Interviewer: The target is an N-acetyltransferase, with this sequence: MVEVRELTQTDIPSIVAIQKVITKGKVSAEWSKMMEEHVGDVRRPGFVALKGGKVVGFIIGEEKGEGFGMPRSGWLDMVGVDPKMMGGGVGKAMIKRLFEVFKERGITNIYTSVKWDAVDMLSFFKAVGFDRSSFINLIYKL

The starting minibinder is: MYKLALADNSEKALKHLKKIEKLLKEGDLEAAVEYLRKHYDDVEVLQMDDDRWYIVADDEDEDYIDVFTVVRVR

In silico complex, binder last:
Amino acid sequence: MVEVRELTQTDIPSIVAIQKVITKGKVSAEWSKMMEEHVGDVRRPGFVALKGGKVVGFIIGEEKGEGFGMPRSGWLDMVGVDPKMMGGGVGKAMIKRLFEVFKERGITNIYTSVKWDAVDMLSFFKAVGFDRSSFINLIYKL
Amino acid sequence: MYKLALADNSEKALKHLKKIEKLLKEGDLEAAVEYLRKHYDDVEVLQMDDDRWYIVADDEDEDYIDVFTVVRVR
Repeated sequence: MVEVRELTQTDIPSIVAIQKVITKGKVSAEWSKMMEEHVGDVRRPGFVALKGGKVVGFIIGEEKGEGFGMPRSGWLDMVGVDPKMMGGGVGKAMIKRLFEVFKERGITNIYTSVKWDAVDMLSFFKAVGFDRSSFINLIYKL
Repeated sequence: MYKLALADNSEKALKHLKKIEKLLKEGDLEAAVEYLRKHYDDVEVLQMDDDRWYIVADDEDEDYIDVFTVVRVR
């Protein structure tokens, strides 16, 4: 049974742990402080998923205003699930909660970015209902 | 002077809590970190501001991570 609730400051250590597992590497103080700054930001709704009272996933959205012919939009900025808890609907539950917030705000388009070679994430997002948008990400290196 | 503001409640974390709390009360954050390095495979210290740290202790053999939140008390 998965519970989803709003992300709070006391969840940040658990989120840091999940991120370290997912990245198989180091998590910086800079990243961690950025996560703390998301707490309470109306434009960046965040949620955690719990199983048995333990945080097993997190999601961060972002509302973006109009620009260059785009109406207001929602973004799925980050989603992370403890690999040991994958396949139990944790990601879908968090996405459902985030999308309810965007829908309440009158947002009809929700975007996310995923690496081309991230097969598991691509499959997950397609199963949720994401499809290719009319935009692509471009990079300029300094 | 330091104190432990939050810690995971894994069996491993619970075994070490009293020692960590003692070292922190003695004002020795470095000793608390070095103690954890003797018991975990990787320990990162993230300084969040002048008075707060997350000590991220990775037990790769058990495939889990414990986080200890430490604050400086004036």

Designer: Every structure and every verdict on binding here comes from computation, not measurement.

Interviewer: Would Ile65→Val in the binder tighten or loosen the predicted grip?

Designer: Tighten it. On the binder's fourth strand, valine packs against the target's Ala17, Lys20 and Val21, just as isoleucine does, and binder Val67 now reaches Ala17 too. The smaller side chain may let the strand settle closer to this helix. This variant becomes the template, the design that later mutations build on.

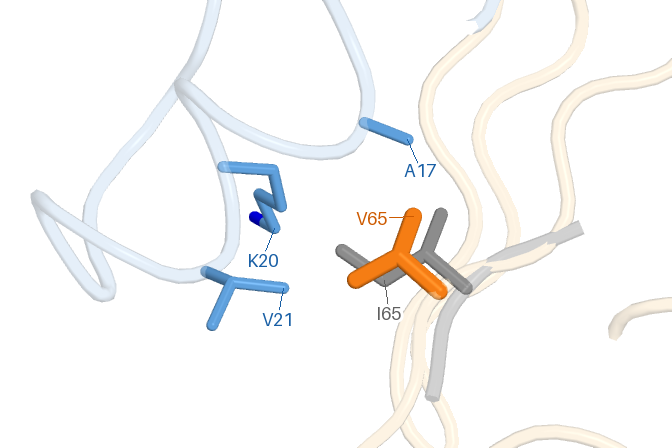
Ile65→Val beside target Ala17, Lys20 and Val21, with the old side chain gray, the new one orange and target residues blue. These views use one predicted model apiece and draw its polar contacts as dashes; some don't hold up in repeat predictions, and the text doesn't count them.

Interviewer: Would ordering Lys25→Arg/Tyr64→Gln/Thr69→Val give me a better binder?

Designer: Yes, a better one by prediction, and it becomes the template. Val69 packs against target Pro13, which threonine only grazes, and binder Glu62 gains a backbone hydrogen bond to target Lys84. Position 64 stays peripheral, and 25 makes no steady contact. A nonpolar side chain plausibly suits the proline ring, but the mutations share the credit.

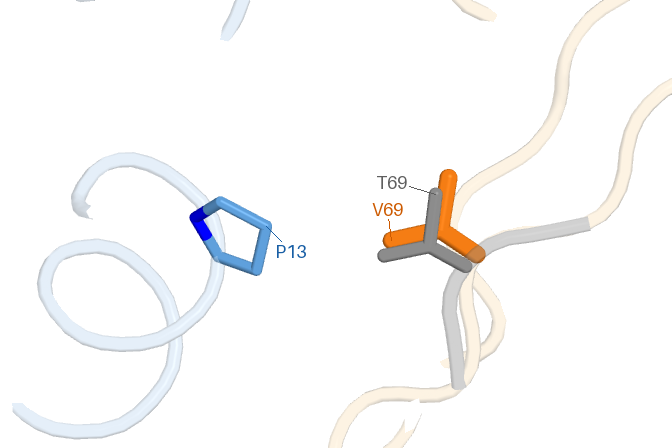
Thr69→Val beside target Pro13.

Interviewer: Choose one label for Asp8→Gln: beneficial, detrimental or neutral.

Designer: Neutral, as modelled. The loop aspartate has no steady partner, whereas glutamine hydrogen-bonds to target Ser14. Binder Val56 loses its packing on target Lys20, perhaps offsetting that. The template stays.

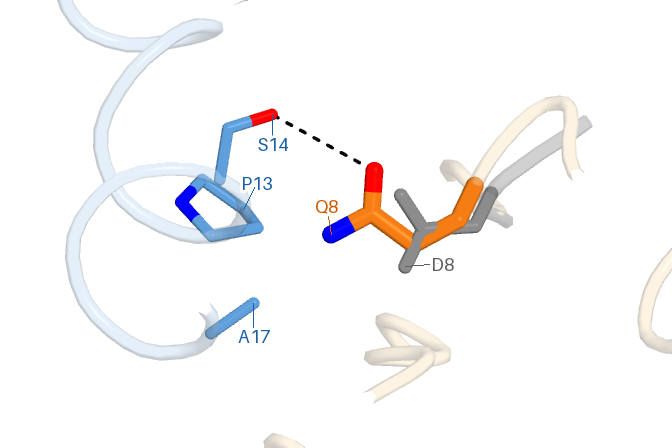
Asp8→Gln near target Pro13, Ser14 and Ala17.

Interviewer: Would Leu6→Phe/Glu44→Arg/Tyr54→Phe be a gain or a loss?

Designer: A large predicted loss, with no reliable pose to inspect. In the template, Leu6 rests on target Pro13. Glu44, on the second strand, forms a salt bridge with target Lys20, lies against Lys26 and hydrogen-bonds to Val27's backbone. Tyr54, on the third, covers target Ile12, Pro13 and Val16 and hydrogen-bonds to Glu36. Arginine may repel the lysines, and phenylalanine lacks tyrosine's hydroxyl.

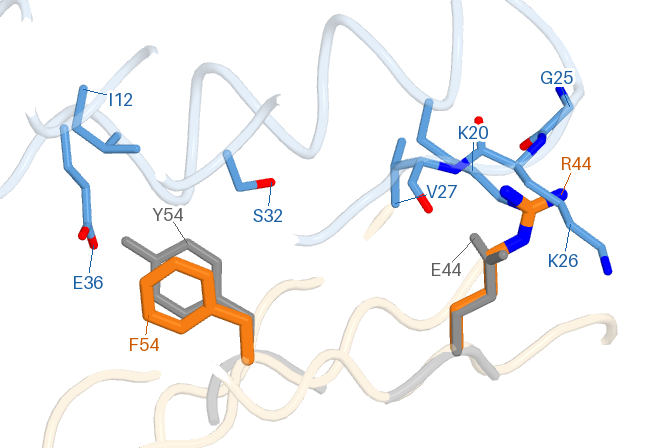
Tyr54→Phe and Glu44→Arg laid onto the template's pose, near target Ile12, Lys20, Lys26 and Glu36.

Interviewer: Can I order Leu6→Phe/Glu44→Gln/Tyr54→Gln without worrying about losing binding?

Designer: No, predicted binding drops sharply, again without a trustworthy pose. Glutamine removes the charge at 44 and the aromatic ring at 54. Either could matter, as could the bulkier Phe6.

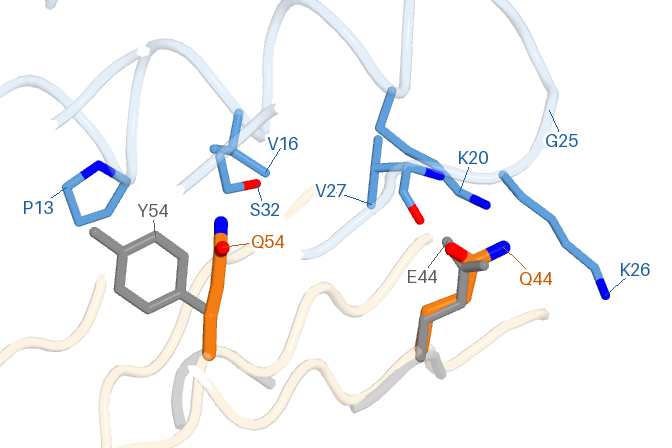
Tyr54→Gln and Glu44→Gln laid onto the template's pose, near target Pro13, Val16, Lys20 and Lys26.

Interviewer: Would Asp8→Ser/Glu44→Met/Val67→Leu tighten or loosen the grip?

Designer: Loosen it greatly, the prediction says, and the pose is uncertain. Methionine cannot form a salt bridge with target Lys20, and leucine may crowd the spot where Val67 meets target Pro13 and Ala17. Position 8 has no steady contact to lose.

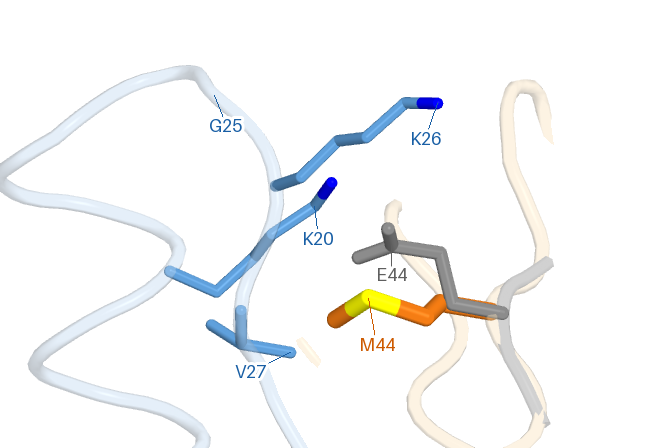
Glu44→Met laid onto the template's pose, near target Lys20, Gly25, Lys26 and Val27.

Interviewer: Would ordering Glu44→Asp/Met48→Ile/Gln64→Tyr give me a better binder?

Designer: No, a far worse one is expected. Asp44 keeps the salt bridge to target Lys20 but releases Lys26 and Val27. Met48 lies along the target helix at Ser32, Lys33 and Glu36, while the shorter, branched isoleucine reaches only Ala29. Tyr64 merely brushes target Lys84.

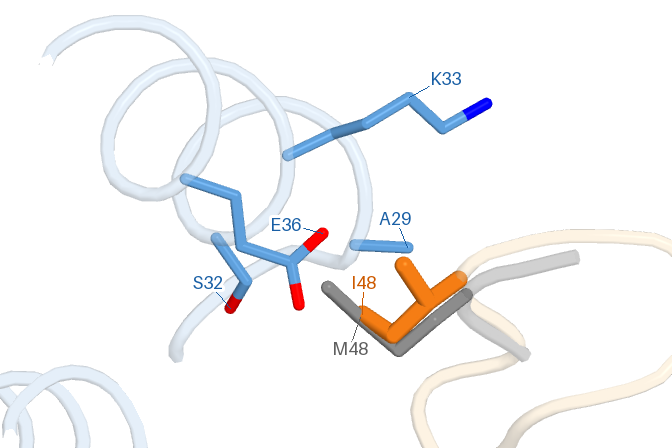
Met48→Ile near target Ala29, Ser32, Lys33 and Glu36.

Interviewer: Which label fits Glu44→Asp alone?

Designer: Neutral, by prediction, so the template stays. Aspartate again gives up target Lys26 and Val27 but holds Lys20, suggesting that charge matters more than reach. That points to Met48→Ile, or the combination, for the previous loss, since earlier designs tolerate Tyr64.

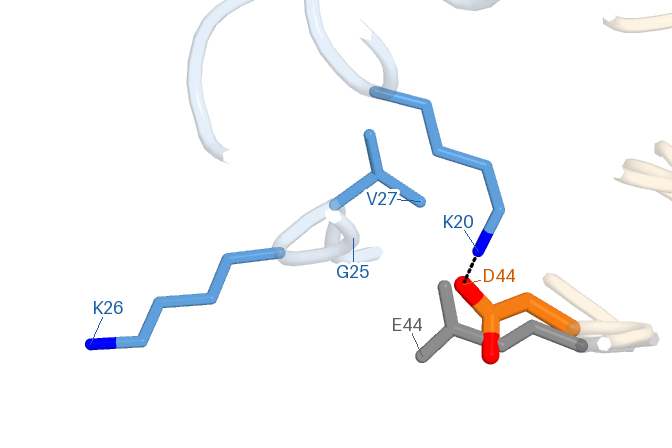
Glu44→Asp near target Lys20, Gly25, Lys26 and Val27.

Interviewer: Is Leu46→Phe/Arg52→Tyr/Asp58→Ser a gain or a loss?

Designer: A predicted loss. Phe46 keeps leucine's contacts with target Val27, Ser28 and Ala29, though binder Glu44 and Val56 lose theirs with that loop. Tyr52 trades a salt bridge with target Glu36 for a hydrogen bond and packing. Ser58 still touches target Lys20 but carries no charge. Extra bulk and weaker charge pairing may both contribute.

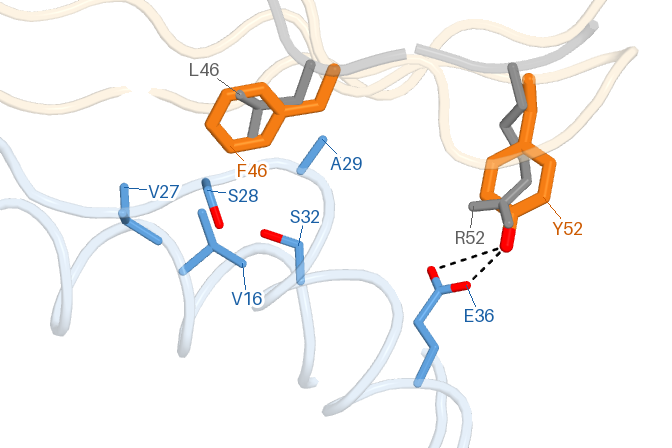
Leu46→Phe and Arg52→Tyr near target Val27, Ser28, Ala29 and Glu36.

Interviewer: Can I safely order Glu44→Arg/Leu46→Ile/Tyr54→Ile?

Designer: No, binding is expected to fall steeply, and no dependable pose emerges. Arginine again puts positive charge where the target offers lysines, Ile46 reshapes the side chain facing the Val27 loop, and Ile54 lacks both ring and hydroxyl. Their effects cannot be separated.

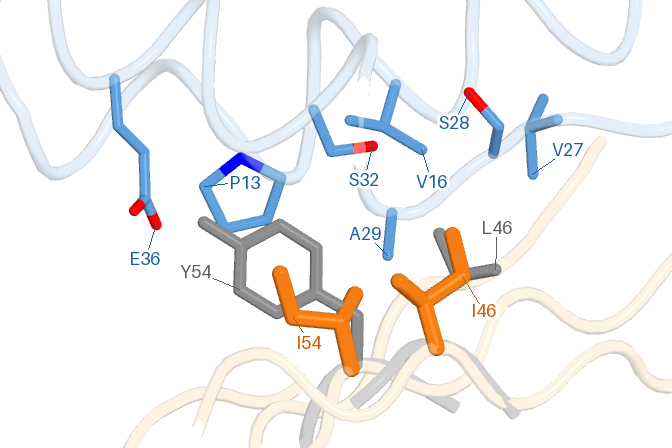
Leu46→Ile and Tyr54→Ile laid onto the template's pose, near target Pro13, Val16, Val27 and Glu36.

Interviewer: Would Asp8→Gln/Ser10→Thr/Val71→Thr tighten or loosen the grip?

Designer: Tighten it, as computed, making this the new template. Gln8 hydrogen-bonds to target Ser14 and packs against Lys54. Its binder neighbour Ala7 now rests on target Pro13 and makes a backbone hydrogen bond to Ser14. Neither threonine makes steady contact, yet Asp8→Gln alone is neutral, so they may help indirectly, perhaps by positioning the loop.

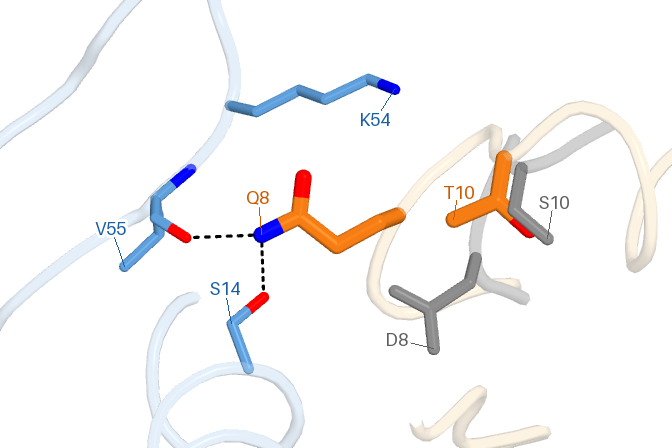
Asp8→Gln and Ser10→Thr near target Ser14, Lys54 and Val55.

Interviewer: Would ordering Val67→Ile give me a better binder?

Designer: No, a worse one by prediction. Isoleucine keeps target Pro13 and Ala17 and adds Val16, so the contacts don't explain the drop. As at position 65, the larger side chain may hold the strand off the helix.

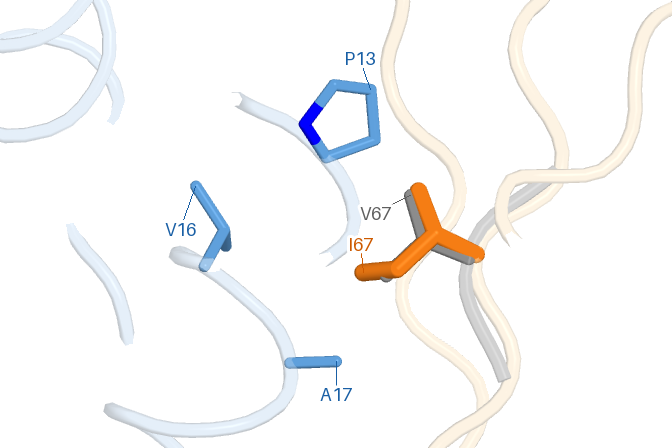
Val67→Ile against target Pro13, Val16 and Ala17.

Interviewer: Is Ile20→Val/Glu44→Asp/Ile55→Leu beneficial, detrimental or neutral?

Designer: Neutral in the model, leaving the template unchanged. Binder positions 20 and 55 make no steady target contact. Asp44 keeps glutamate's partners and adds a salt bridge to target Lys26, while binder Ala7 loses its hydrogen bond to target Ser14.

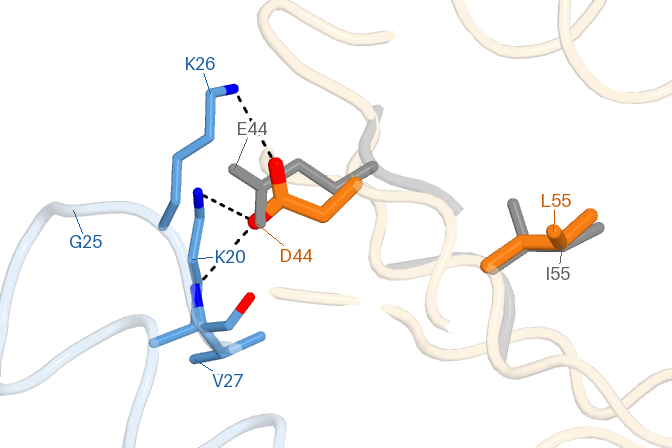
Glu44→Asp and Ile55→Leu, with target Lys20, Gly25, Lys26 and Val27.

Interviewer: Is Glu44→Asp alone a gain or a loss on this template?

Designer: Neither one, by prediction. Aspartate retains only the salt bridge to target Lys20, and binder Leu46 slips off target Val27. That bridge is the constant across the aspartate variants, while the loop contacts come and go.

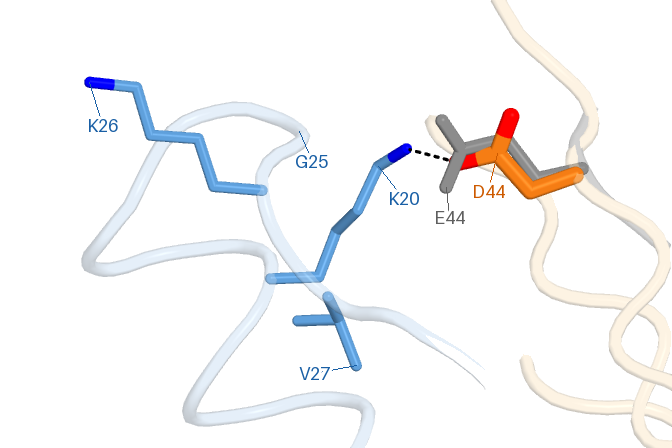
Glu44→Asp beside target Lys20 and the Gly25 to Val27 loop.

Interviewer: Can I order Gln8→Thr/Glu44→Gln/Gln64→Asn without losing binding?

Designer: No, modelled binding drops. Thr8 loses target Ser14 and Lys54, only skimming Ala17, and Asn64 loses a faint touch on target Lys84. Gln44 keeps the loop contacts, but its salt bridge with target Lys20 becomes a hydrogen bond. That fits a preference for an acid, though position 8 could also be responsible.

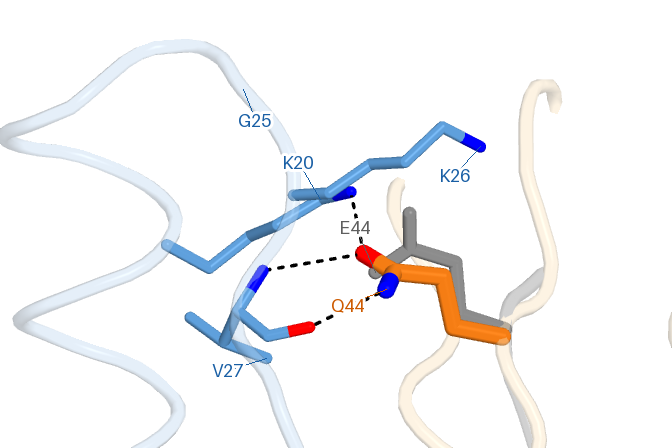
Glu44→Gln near target Lys20, Gly25, Lys26 and Val27.

Interviewer: Would Ala7→Ser/Leu46→Val/Tyr54→Leu tighten or loosen the grip?

Designer: The prediction is that it loosens. Ser7 keeps alanine's contacts, but Val46 loses target Ser28. Leu54 only grazes target Pro13 and Val16, giving up Ile12, Ser32 and the hydrogen bond to Glu36. Leucine seems too small to span both helices, though it isn't tested alone.

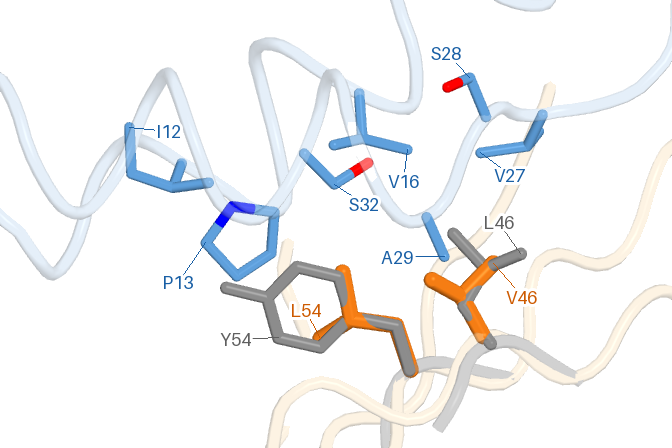
Leu46→Val and Tyr54→Leu near target Ile12, Pro13, Val16, Ser28 and Ser32.

Interviewer: Which design comes out best?

Designer: The template carrying Asp8→Gln/Ser10→Thr/Lys25→Arg/Tyr64→Gln/Ile65→Val/Thr69→Val/Val71→Thr. It is predicted to bind far better than the start, with a confidently modelled interface.

Its sequence is: MYKLALAQNTEKALKHLKKIEKLLREGDLEAAVEYLRKHYDDVEVLQMDDDRWYIVADDEDEDQVDVFVVTRVR

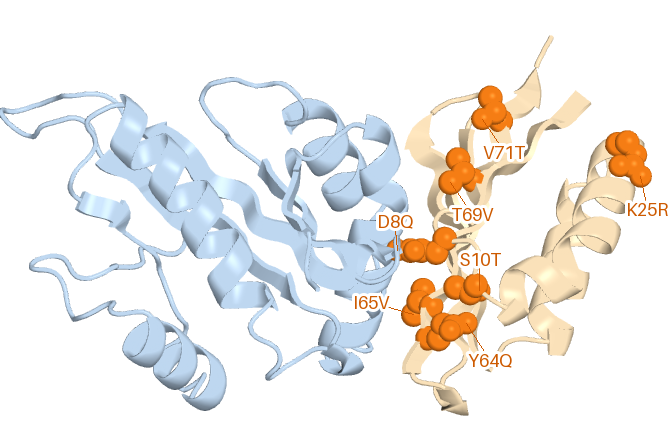
The final complex, with the target pale blue, the binder pale orange and side chains that differ from the start as orange spheres.

Interviewer: What does this target want from a binder?

Designer: The predictions favor compact, nonpolar side chains against the target helix running from Pro13 to Val21: valine at binder positions 65, 67 and 69. Isoleucine fares worse at both 65 and 67. They also favor acids around target Lys20, namely binder Asp42, Asp58 and either glutamate or aspartate at 44.

Binder Tyr54 spans two target helices and, with Arg52, engages target Glu36. Leu46 covers target Val27 to Ala29, and Met48 lies along Ser32, Lys33 and Glu36. At the edges, binder Ala7 and Gln8 hold target Ser14, while Glu62 and Asp63 hold Lys84.

The predictions argue against a neutral or positive residue at 44 and against replacing Leu46, Met48, Arg52 or Tyr54, although that evidence comes entirely from variants with several mutations at once.